# Shaping a minibinder against a BsuPI domain protein

The target was an intracellular proteinase inhibitor BsuPI domain-containing protein from a Euryarchaeota archaeon, possibly just one domain of the full protein. Its site was a stretch of strands and loops rich in aromatic side chains, with charged residues around them.

Target sequence: MLLVLPTLQGPDRVDPRRGHLVVEMDRTTYGIGELVRFSLYNGKGDAIFLACSAPWVVSRAIEGEWRWVEDHPCEGGAIPLESGATYAASWRSETQNASASLVPVEPGYYRLDVIAFPCPETWDGCRFVDLPAFFWIR

Starting binder, a 68-residue miniprotein: NKMKAEEAKKIKKAAKYFIHLASVIPEVAEKYENQPIINLKELIELYEEVVKKKPELKEYLEELKELQ

Structure prediction before any mutation:
């Protein structure tokens, strides 16, 4: 039934992302040191706002807890993401060792959280939304 | 009205502490399971309650209070 309707009358009933904020990863498992690509689609009817140029954090599962791995520098102010628009970014899964050289992060189970908020006002009165996606580095 | 860079850093740091809290306190994870929407004041209140039972998180609570 639904497949016939979209081909004849238009696509709006078949978009499973409509009404939602959707984080998508290019893979669910990555190799050591591989580039992690991801996006946030705004399927809601209104604009949302991203905190900055890198509105995301990465954590690794360690002993039953999520511990931070990446807190990429946040530059610039809030960025509007209009209804139907996509924010795309990537994380190079590397970290600095004691000699300031970049080395791959450790293999394991990871999460990437994109942080958004629905209002352009000051951050202390505006609630933020945390949008996780989970992946392996092996 | 646009959030400035310093405010953006604060919201990202608050989000980090929310993620950690939810990872160690199952009741927090459950409460915010499907659309975790929280602000700094609510997050500080959650930490104040949790620190009563898990004093090892007091350092994080103090860092959150500095963001106010």
């Amino acid at each position: 039934m639904l497949l016939v309707l979209p081909t004849l009358q238009g696509p709006d009933r078949v978009d499973p992302r409509r009404g939602h904020l959707v984080v998508e990863m290019d893979r669910t498992t990555y190799g050591i040191g591989e580039l992690v690509r991801f996006s946030l689609y705004n399927g809601k009817g209104d604009a949302i706002f991203l905190a900055c140029s890198a509105p995301w954090v990465v954590s690794r599962a360690i002993e039953g807890e999520w511990r931070w791995v990446e807190d990429h520098p946040c530059e610039g102010g809030a960025i509007p993401l209009e209804s139907g628009a996509t924010y795309a970014a990537s994380w190079r899964s590397e970290t600095q060792n004691a000699s300031a050289s970049l080395v791959p992060v450790e293999p394991g189970y990871y999460r990437l959280d994109v942080i958004a908020f629905p209002c352009p006002e000051t951050w202390d009165g505006c609630r933020f939304v945390d949008l996780p996606a989970f992946f392996w580095i092996r | 009205n646009k959030m400035k860079a310093e405010e953006a850093k604060k919201i990202k740091k608050a989000a980090k502490y929310f993620i950690h809290l939810a990872s160690v306190i199952p009741e927090v994870a459950e409460k915010y399971e499907n659309q975790p929407i929280i602000n700094l004041k609510e997050l500080i209140e959650l930490y104040e309650e949790v620190v009563k039972k898990k004093p090892e998180l007091k350092e994080y609570l103090e860092e959150l209070k500095e963001l106010q």

All structures and changes in binding here were predicted, not measured.

The binder laid its first helix across the site, from target W123 to target W66 and W68, while a binder loop ran alongside target F128. Every mutation below was in the binder, and each mutant was compared with the parent sequence, meaning the best design up to that point.

## The N-terminus and the start of helix 1

K2V+M3I left predicted binding essentially unchanged. V2 lost the lysine's hydrogen bond to the backbone of target A78. I3 kept the backbone pairing with A78 and the contact with target F117, but no longer reached target W123. Those losses appeared to matter little, and the parent sequence stayed.

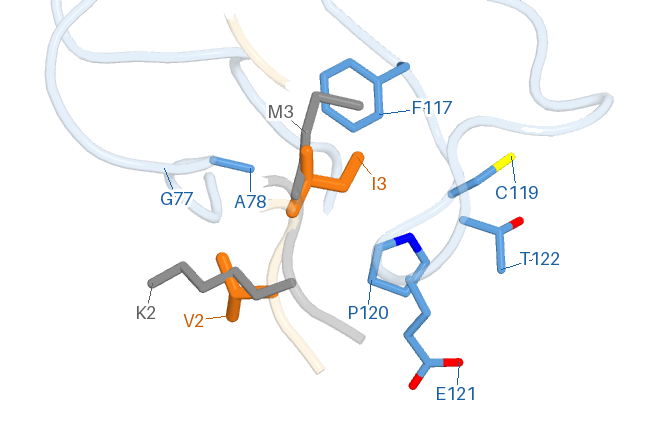
K2V+M3I near target A78, F117 and P120, with old side chains in gray, new ones in orange and target residues in blue. In every panel, a dashed line is a polar contact in that particular model; the description keeps to bonds found in a majority of the models.

M3L+I38V also ranked about level and was not kept. L3 covered target F117 and W123 as methionine had, and V38 preserved the backbone hydrogen bond and contact with target F128. Both swaps exchanged similar hydrophobic side chains.

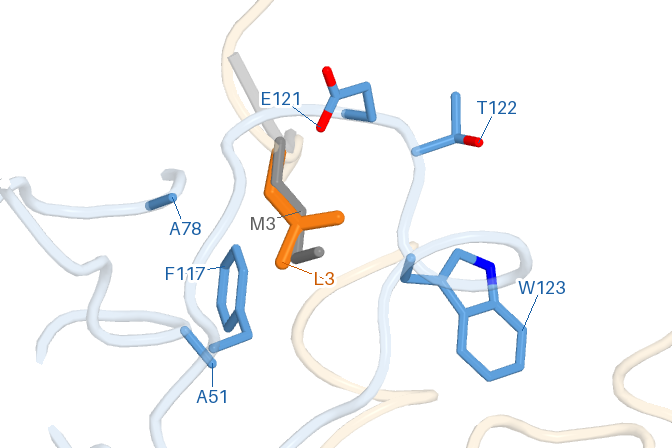
M3L beside target A78, F117 and W123.

With K12E+N39D, predicted affinity was lower, and no reliable pose emerged. Binder K12 had hydrogen-bonded to the backbone of target A54, W56 and H72 and formed a salt bridge with D71. Backbone carbonyls and a carboxylate suit an ammonium group, so glutamate was probably a poor match. The loss could not be separated from the change at binder N39, beside target R127.

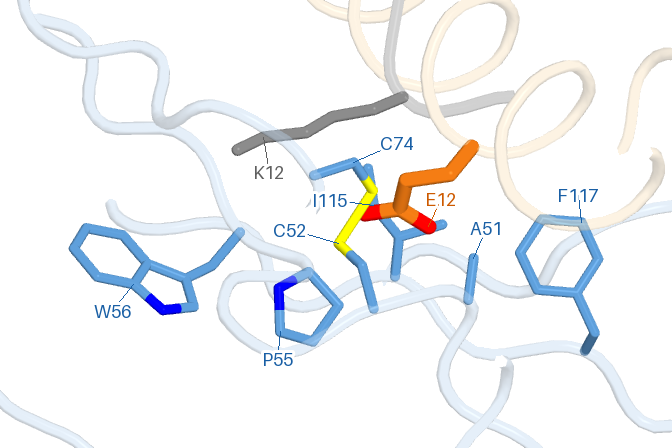
K12E among target C52, P55, W56 and C74.

M3F+E7H made no appreciable difference to predicted binding and was set aside. Both new rings lay against target W123, although F3 gave up the contacts with target A78 and F117. This end of the binder seemed fairly forgiving.

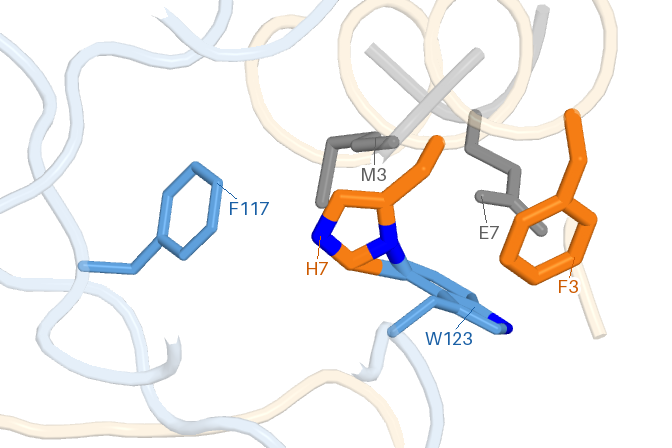
M3F+E7H near target F117 and W123, with the old binder laid onto the new pose.

## Helix 1 and the neighboring loop

K16N+I37K was a far better predicted binder and became the parent sequence. N16 still touched target V57 and W68, despite losing the lysine's salt bridge with D71 and a hydrogen bond to W68. In the loop, I37 had rested against target R127 and V129, whereas K37 contacted V129 and D130 and made a backbone hydrogen bond with F128. Binder I19 also gained target W66.

The loop may have paired better with the target's strand edge, with lysine suiting the nearby aspartate, or the shorter N16 may have let the helix settle. Neither mutation was tested alone.

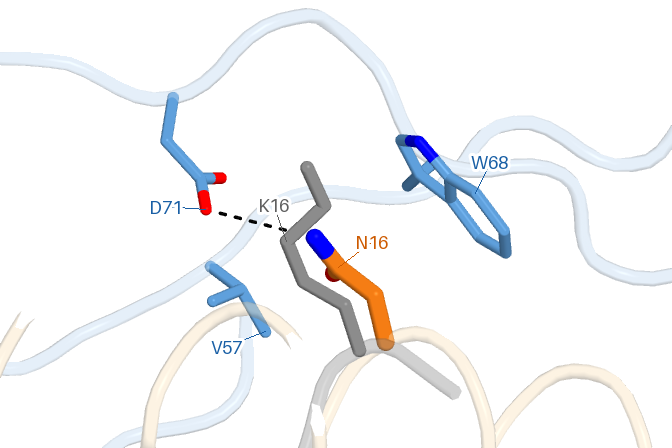
K16N beside target V57, W68 and D71.

For E7M+L40S, the predicted effect was strongly negative, and the binder could not be placed with confidence. Both original residues had touched target W123. Replacing leucine with a small polar serine plausibly removed cover from that indole and weakened the binder's own packing, though M7 may have contributed.

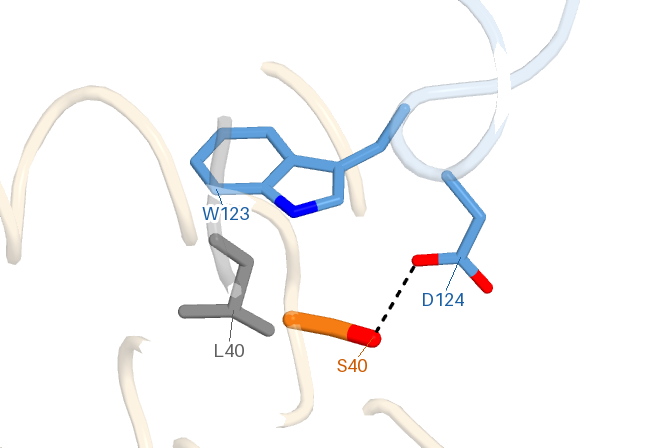
L40S near target W123 and D124.

A8E+I19A ranked much lower, also without a dependable pose. Binder A8 had sat against target A51 and C52, where a glutamate might have been cramped. Binder I19 had spanned target W66, R111 and D113, a surface that alanine would struggle to fill.

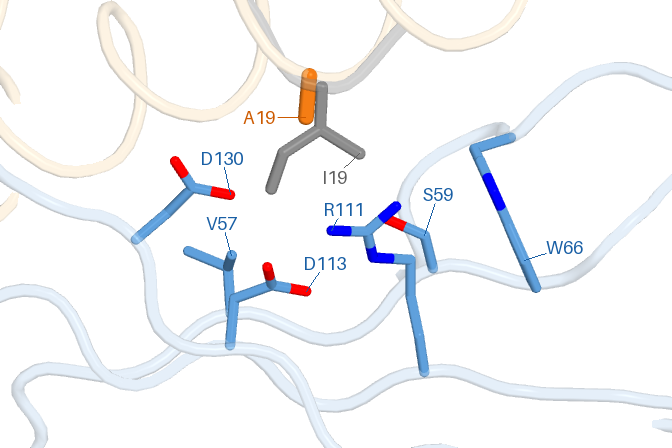
I19A near target W66, R111 and D113, with the mutant laid onto the earlier design's pose.

Predicted binding was sharply reduced by K2Q+I19L, and the pose was uncertain. Binder K2 had no persistent target contact in this parent sequence, which put more suspicion on position 19. Leucine is the same size as isoleucine but branches differently, so shape may have mattered near target W66. That remained an inference.

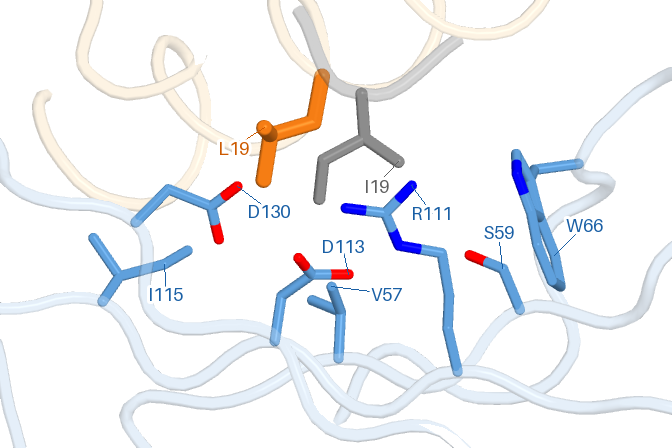
I19L among target V57, W66, R111 and D113.

E7I+K12L was a poorer predicted binder. I7 extended from target W123 to I115 and F128, but L12 lost the lysine's backbone hydrogen bonds and turned up against target W68, suggesting that the helix had shifted. The added hydrophobic contact apparently did not replace a polar anchor.

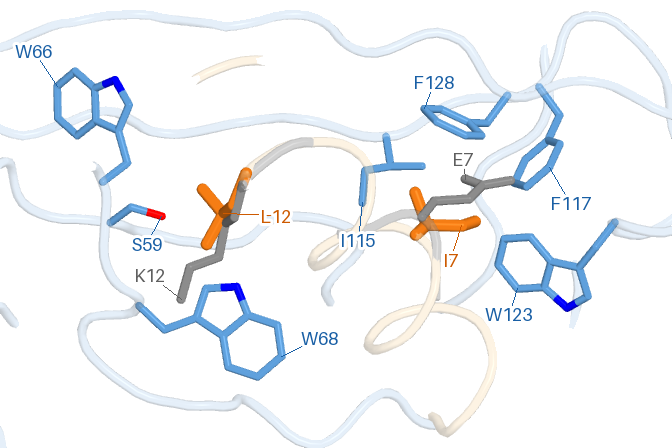
E7I+K12L near target W68, I115, W123 and F128, with the old binder laid onto the new pose.

K10M+N16Q lowered predicted affinity. M10 still met target W123, and Q16 still met V57 and W68. Farther along, binder H20 exchanged its hydrogen bond to the backbone of target W66 for one to E65. The longer glutamine may have nudged the helix, but the contacts gave no firm explanation.

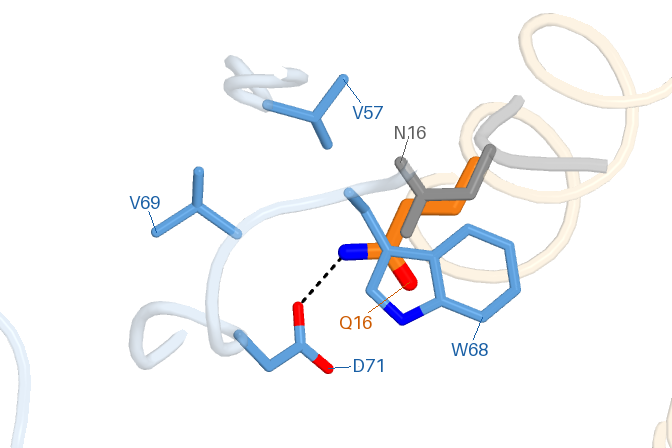
N16Q beside target V57, W68 and D71.

K12Y+P36H ranked far lower and gave no trustworthy complex. Tyrosine, like glutamate and leucine, lacked the ammonium group that had engaged the target backbone around A54, W56 and H72. Losing binder P36, which lay against target R127, could also have loosened the loop.

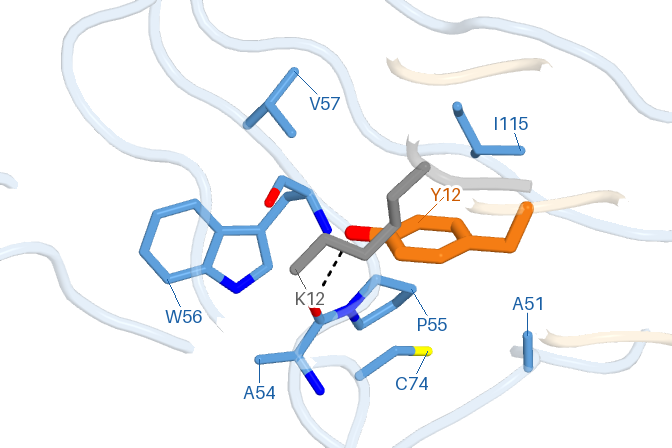
K12Y among target A54, W56, V57 and C74.

K2W+N16Y had a large negative predicted effect. W2 found new contacts with target F49, A78 and P80. Y16, however, traded target V57 for R67 while staying on W68, and binder K13 moved onto W68 as binder Y17 and Y60 left it. The bulky tyrosine probably disturbed the packing around that tryptophan, consistent with the Q16 mutant in suggesting limited room.

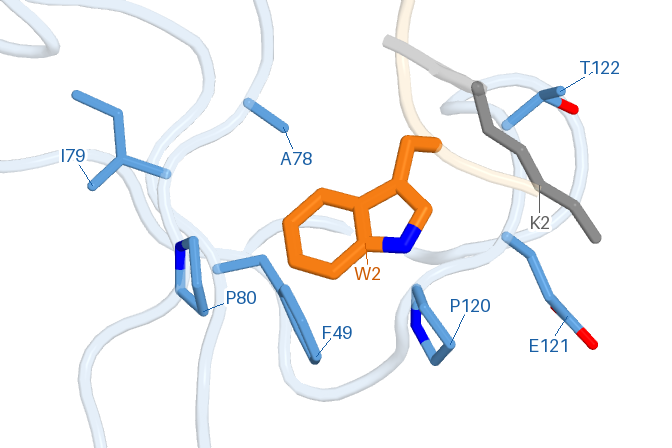
K2W near target F49, A78 and P80.

## The flanking helices and the close-packed face

Predicted affinity fell steeply with E42K+Y60D, which had no credible pose. Binder E42 had formed a salt bridge with target R127, so lysine replaced an attraction with a likely repulsion. At the other flank, aspartate removed the aromatic ring that binder Y60 had set against target W68. Either could have been costly.

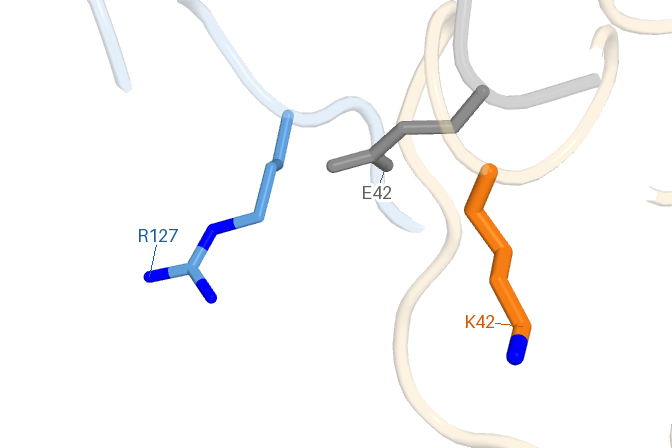
E42K next to target R127.

A14I+S23K was a much poorer predicted binder, and its placement was unresolved. Binder S23 had nestled against target E65 and W66, hydrogen-bonding to the W66 backbone. A long lysine was unlikely to reproduce that short-range bond, even with a glutamate nearby. Binder A14 had only grazed target W123 and F128, and isoleucine may have crowded its surroundings.

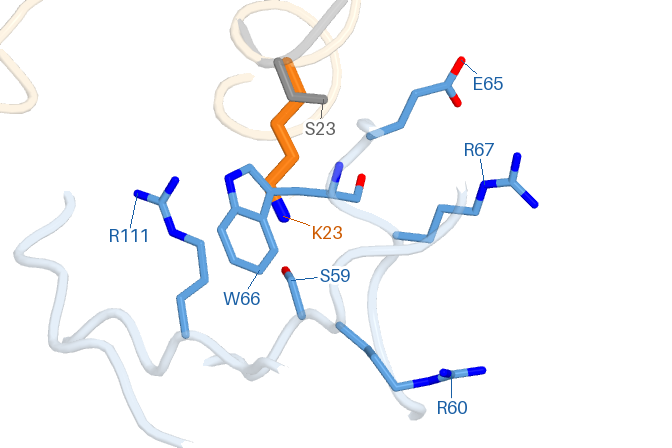
S23K near target E65, W66 and R67, with the mutant laid onto the earlier design's pose.

A15Y+K37F greatly reduced predicted binding and left the pose in doubt. The methyl of binder A15 had fitted against target I115 and F128, probably with little space for a ring. Phenylalanine at binder position 37 could in principle have kept the backbone bond, but it removed the positive charge near target D130.

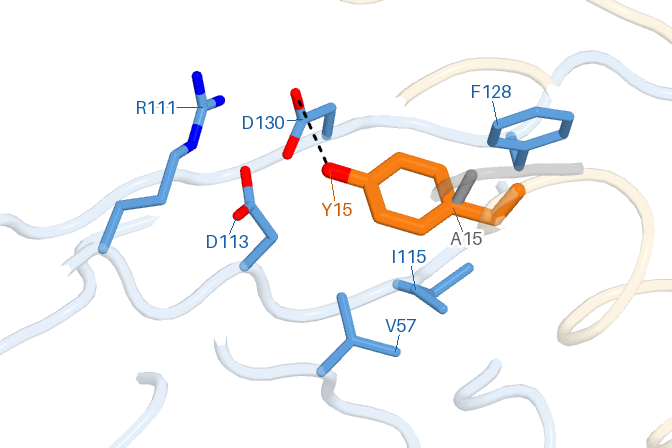
A15Y among target V57, I115 and F128.

A8I+I38F ranked far below the parent sequence. I8 added target C74 to its contacts with A51 and C52, and F38 retained the backbone bond with target F128. Binder A14 gained F128, while binder H20 again switched its hydrogen bond from target W66 to E65. The extra bulk may have tilted the helix, though the largely preserved contacts did not explain so big a drop.

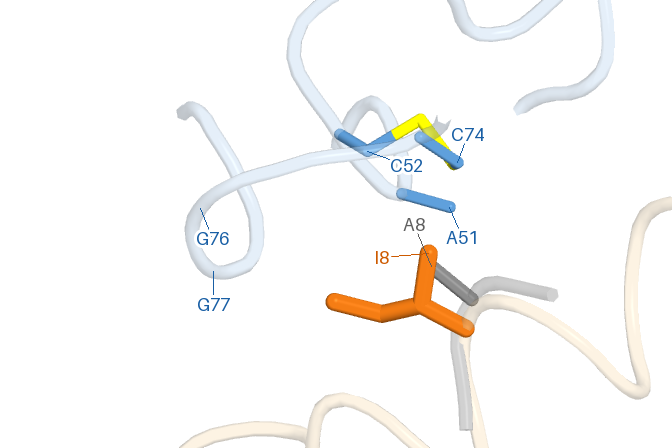
A8I beside target A51, C52 and C74.

## The edges of the site

For I38V+L40F, predicted affinity was much lower, with no convincing binding mode. V38 had been tolerated earlier, albeit in a different parent sequence, so F40 was the likelier cause. Together with the S40 mutant, this suggested that the position near target W123 suited a medium-sized aliphatic side chain.

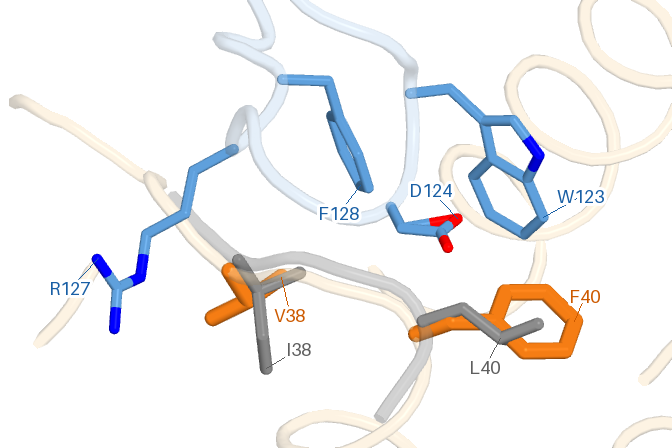
I38V+L40F near target W123, R127 and F128.

The predicted effect of A5P+E42R was heavily negative, and no pose could be trusted. Binder A5 had only brushed target G76, but proline could have altered the start of the helix. Arginine at binder position 42, like lysine before it, placed a positive charge where glutamate had paired with target R127.

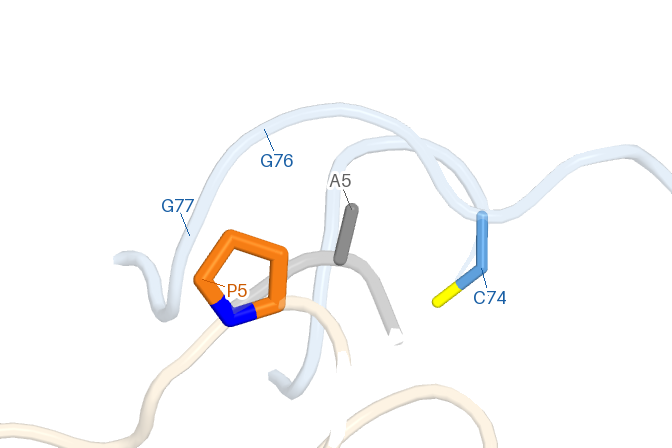
A5P near target C74, G76 and G77.

N34D+Q35E improved predicted binding and was carried forward. Neither original residue had held a lasting target contact, and D34 still had none. E35, however, lay against target V129 and hydrogen-bonded to the backbone of D130. This extended the loop's contact along the target strand and plausibly explained the gain, although an electrostatic contribution from D34 could not be excluded.

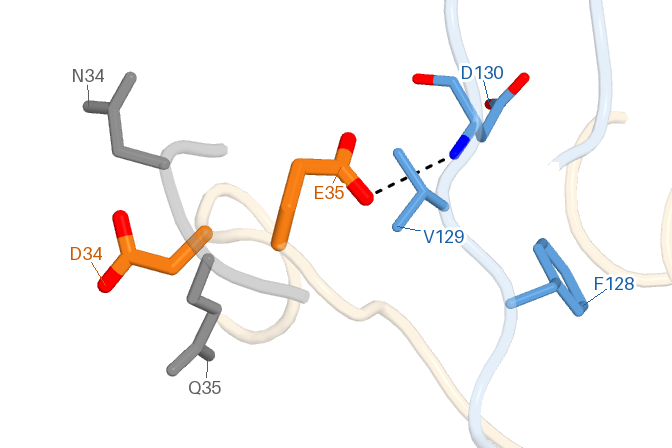
N34D+Q35E near target F128, V129 and D130.

## What the target favored

The best design carried K16N+N34D+Q35E+I37K. It ranked far higher than the starting binder, and its interface was predicted with confidence.

Final sequence: NKMKAEEAKKIKKAANYFIHLASVIPEVAEKYEDEPKINLKELIELYEEVVKKKPELKEYLEELKELQ

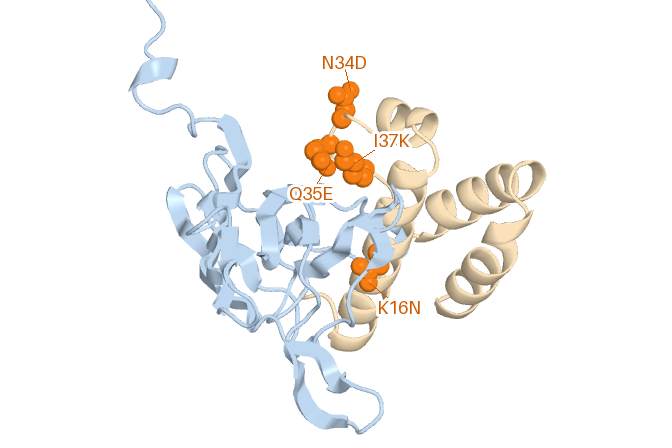
The whole final complex, with the target in pale blue, the binder in pale orange and side chains that differ from the start as orange spheres.

Because mutations came in pairs, these preferences were inferred. Along helix 1, the predictions favored lysine at binder position 12 for the target's backbone carbonyls and D71, alanines at 8 and 15 where the surfaces came close, and a compact asparagine at 16. They also favored isoleucine at 19 against target W66, with H20 and S23 bonding to its backbone. Binder M3, I11 and F18 covered the aromatic patch of target F117, W123 and F128, with position 3 accepting several hydrophobic residues.

In the loop, the predictions favored backbone pairing from binder K37 and I38 to target F128, extended by E35 toward D130. On the flanks, they favored keeping binder L40, an acidic E42 opposite target R127, and an aromatic Y60 against target W68. They disfavored replacing binder K12 or I19, adding bulk on the close-packed helix face, and putting a positive charge opposite target R127.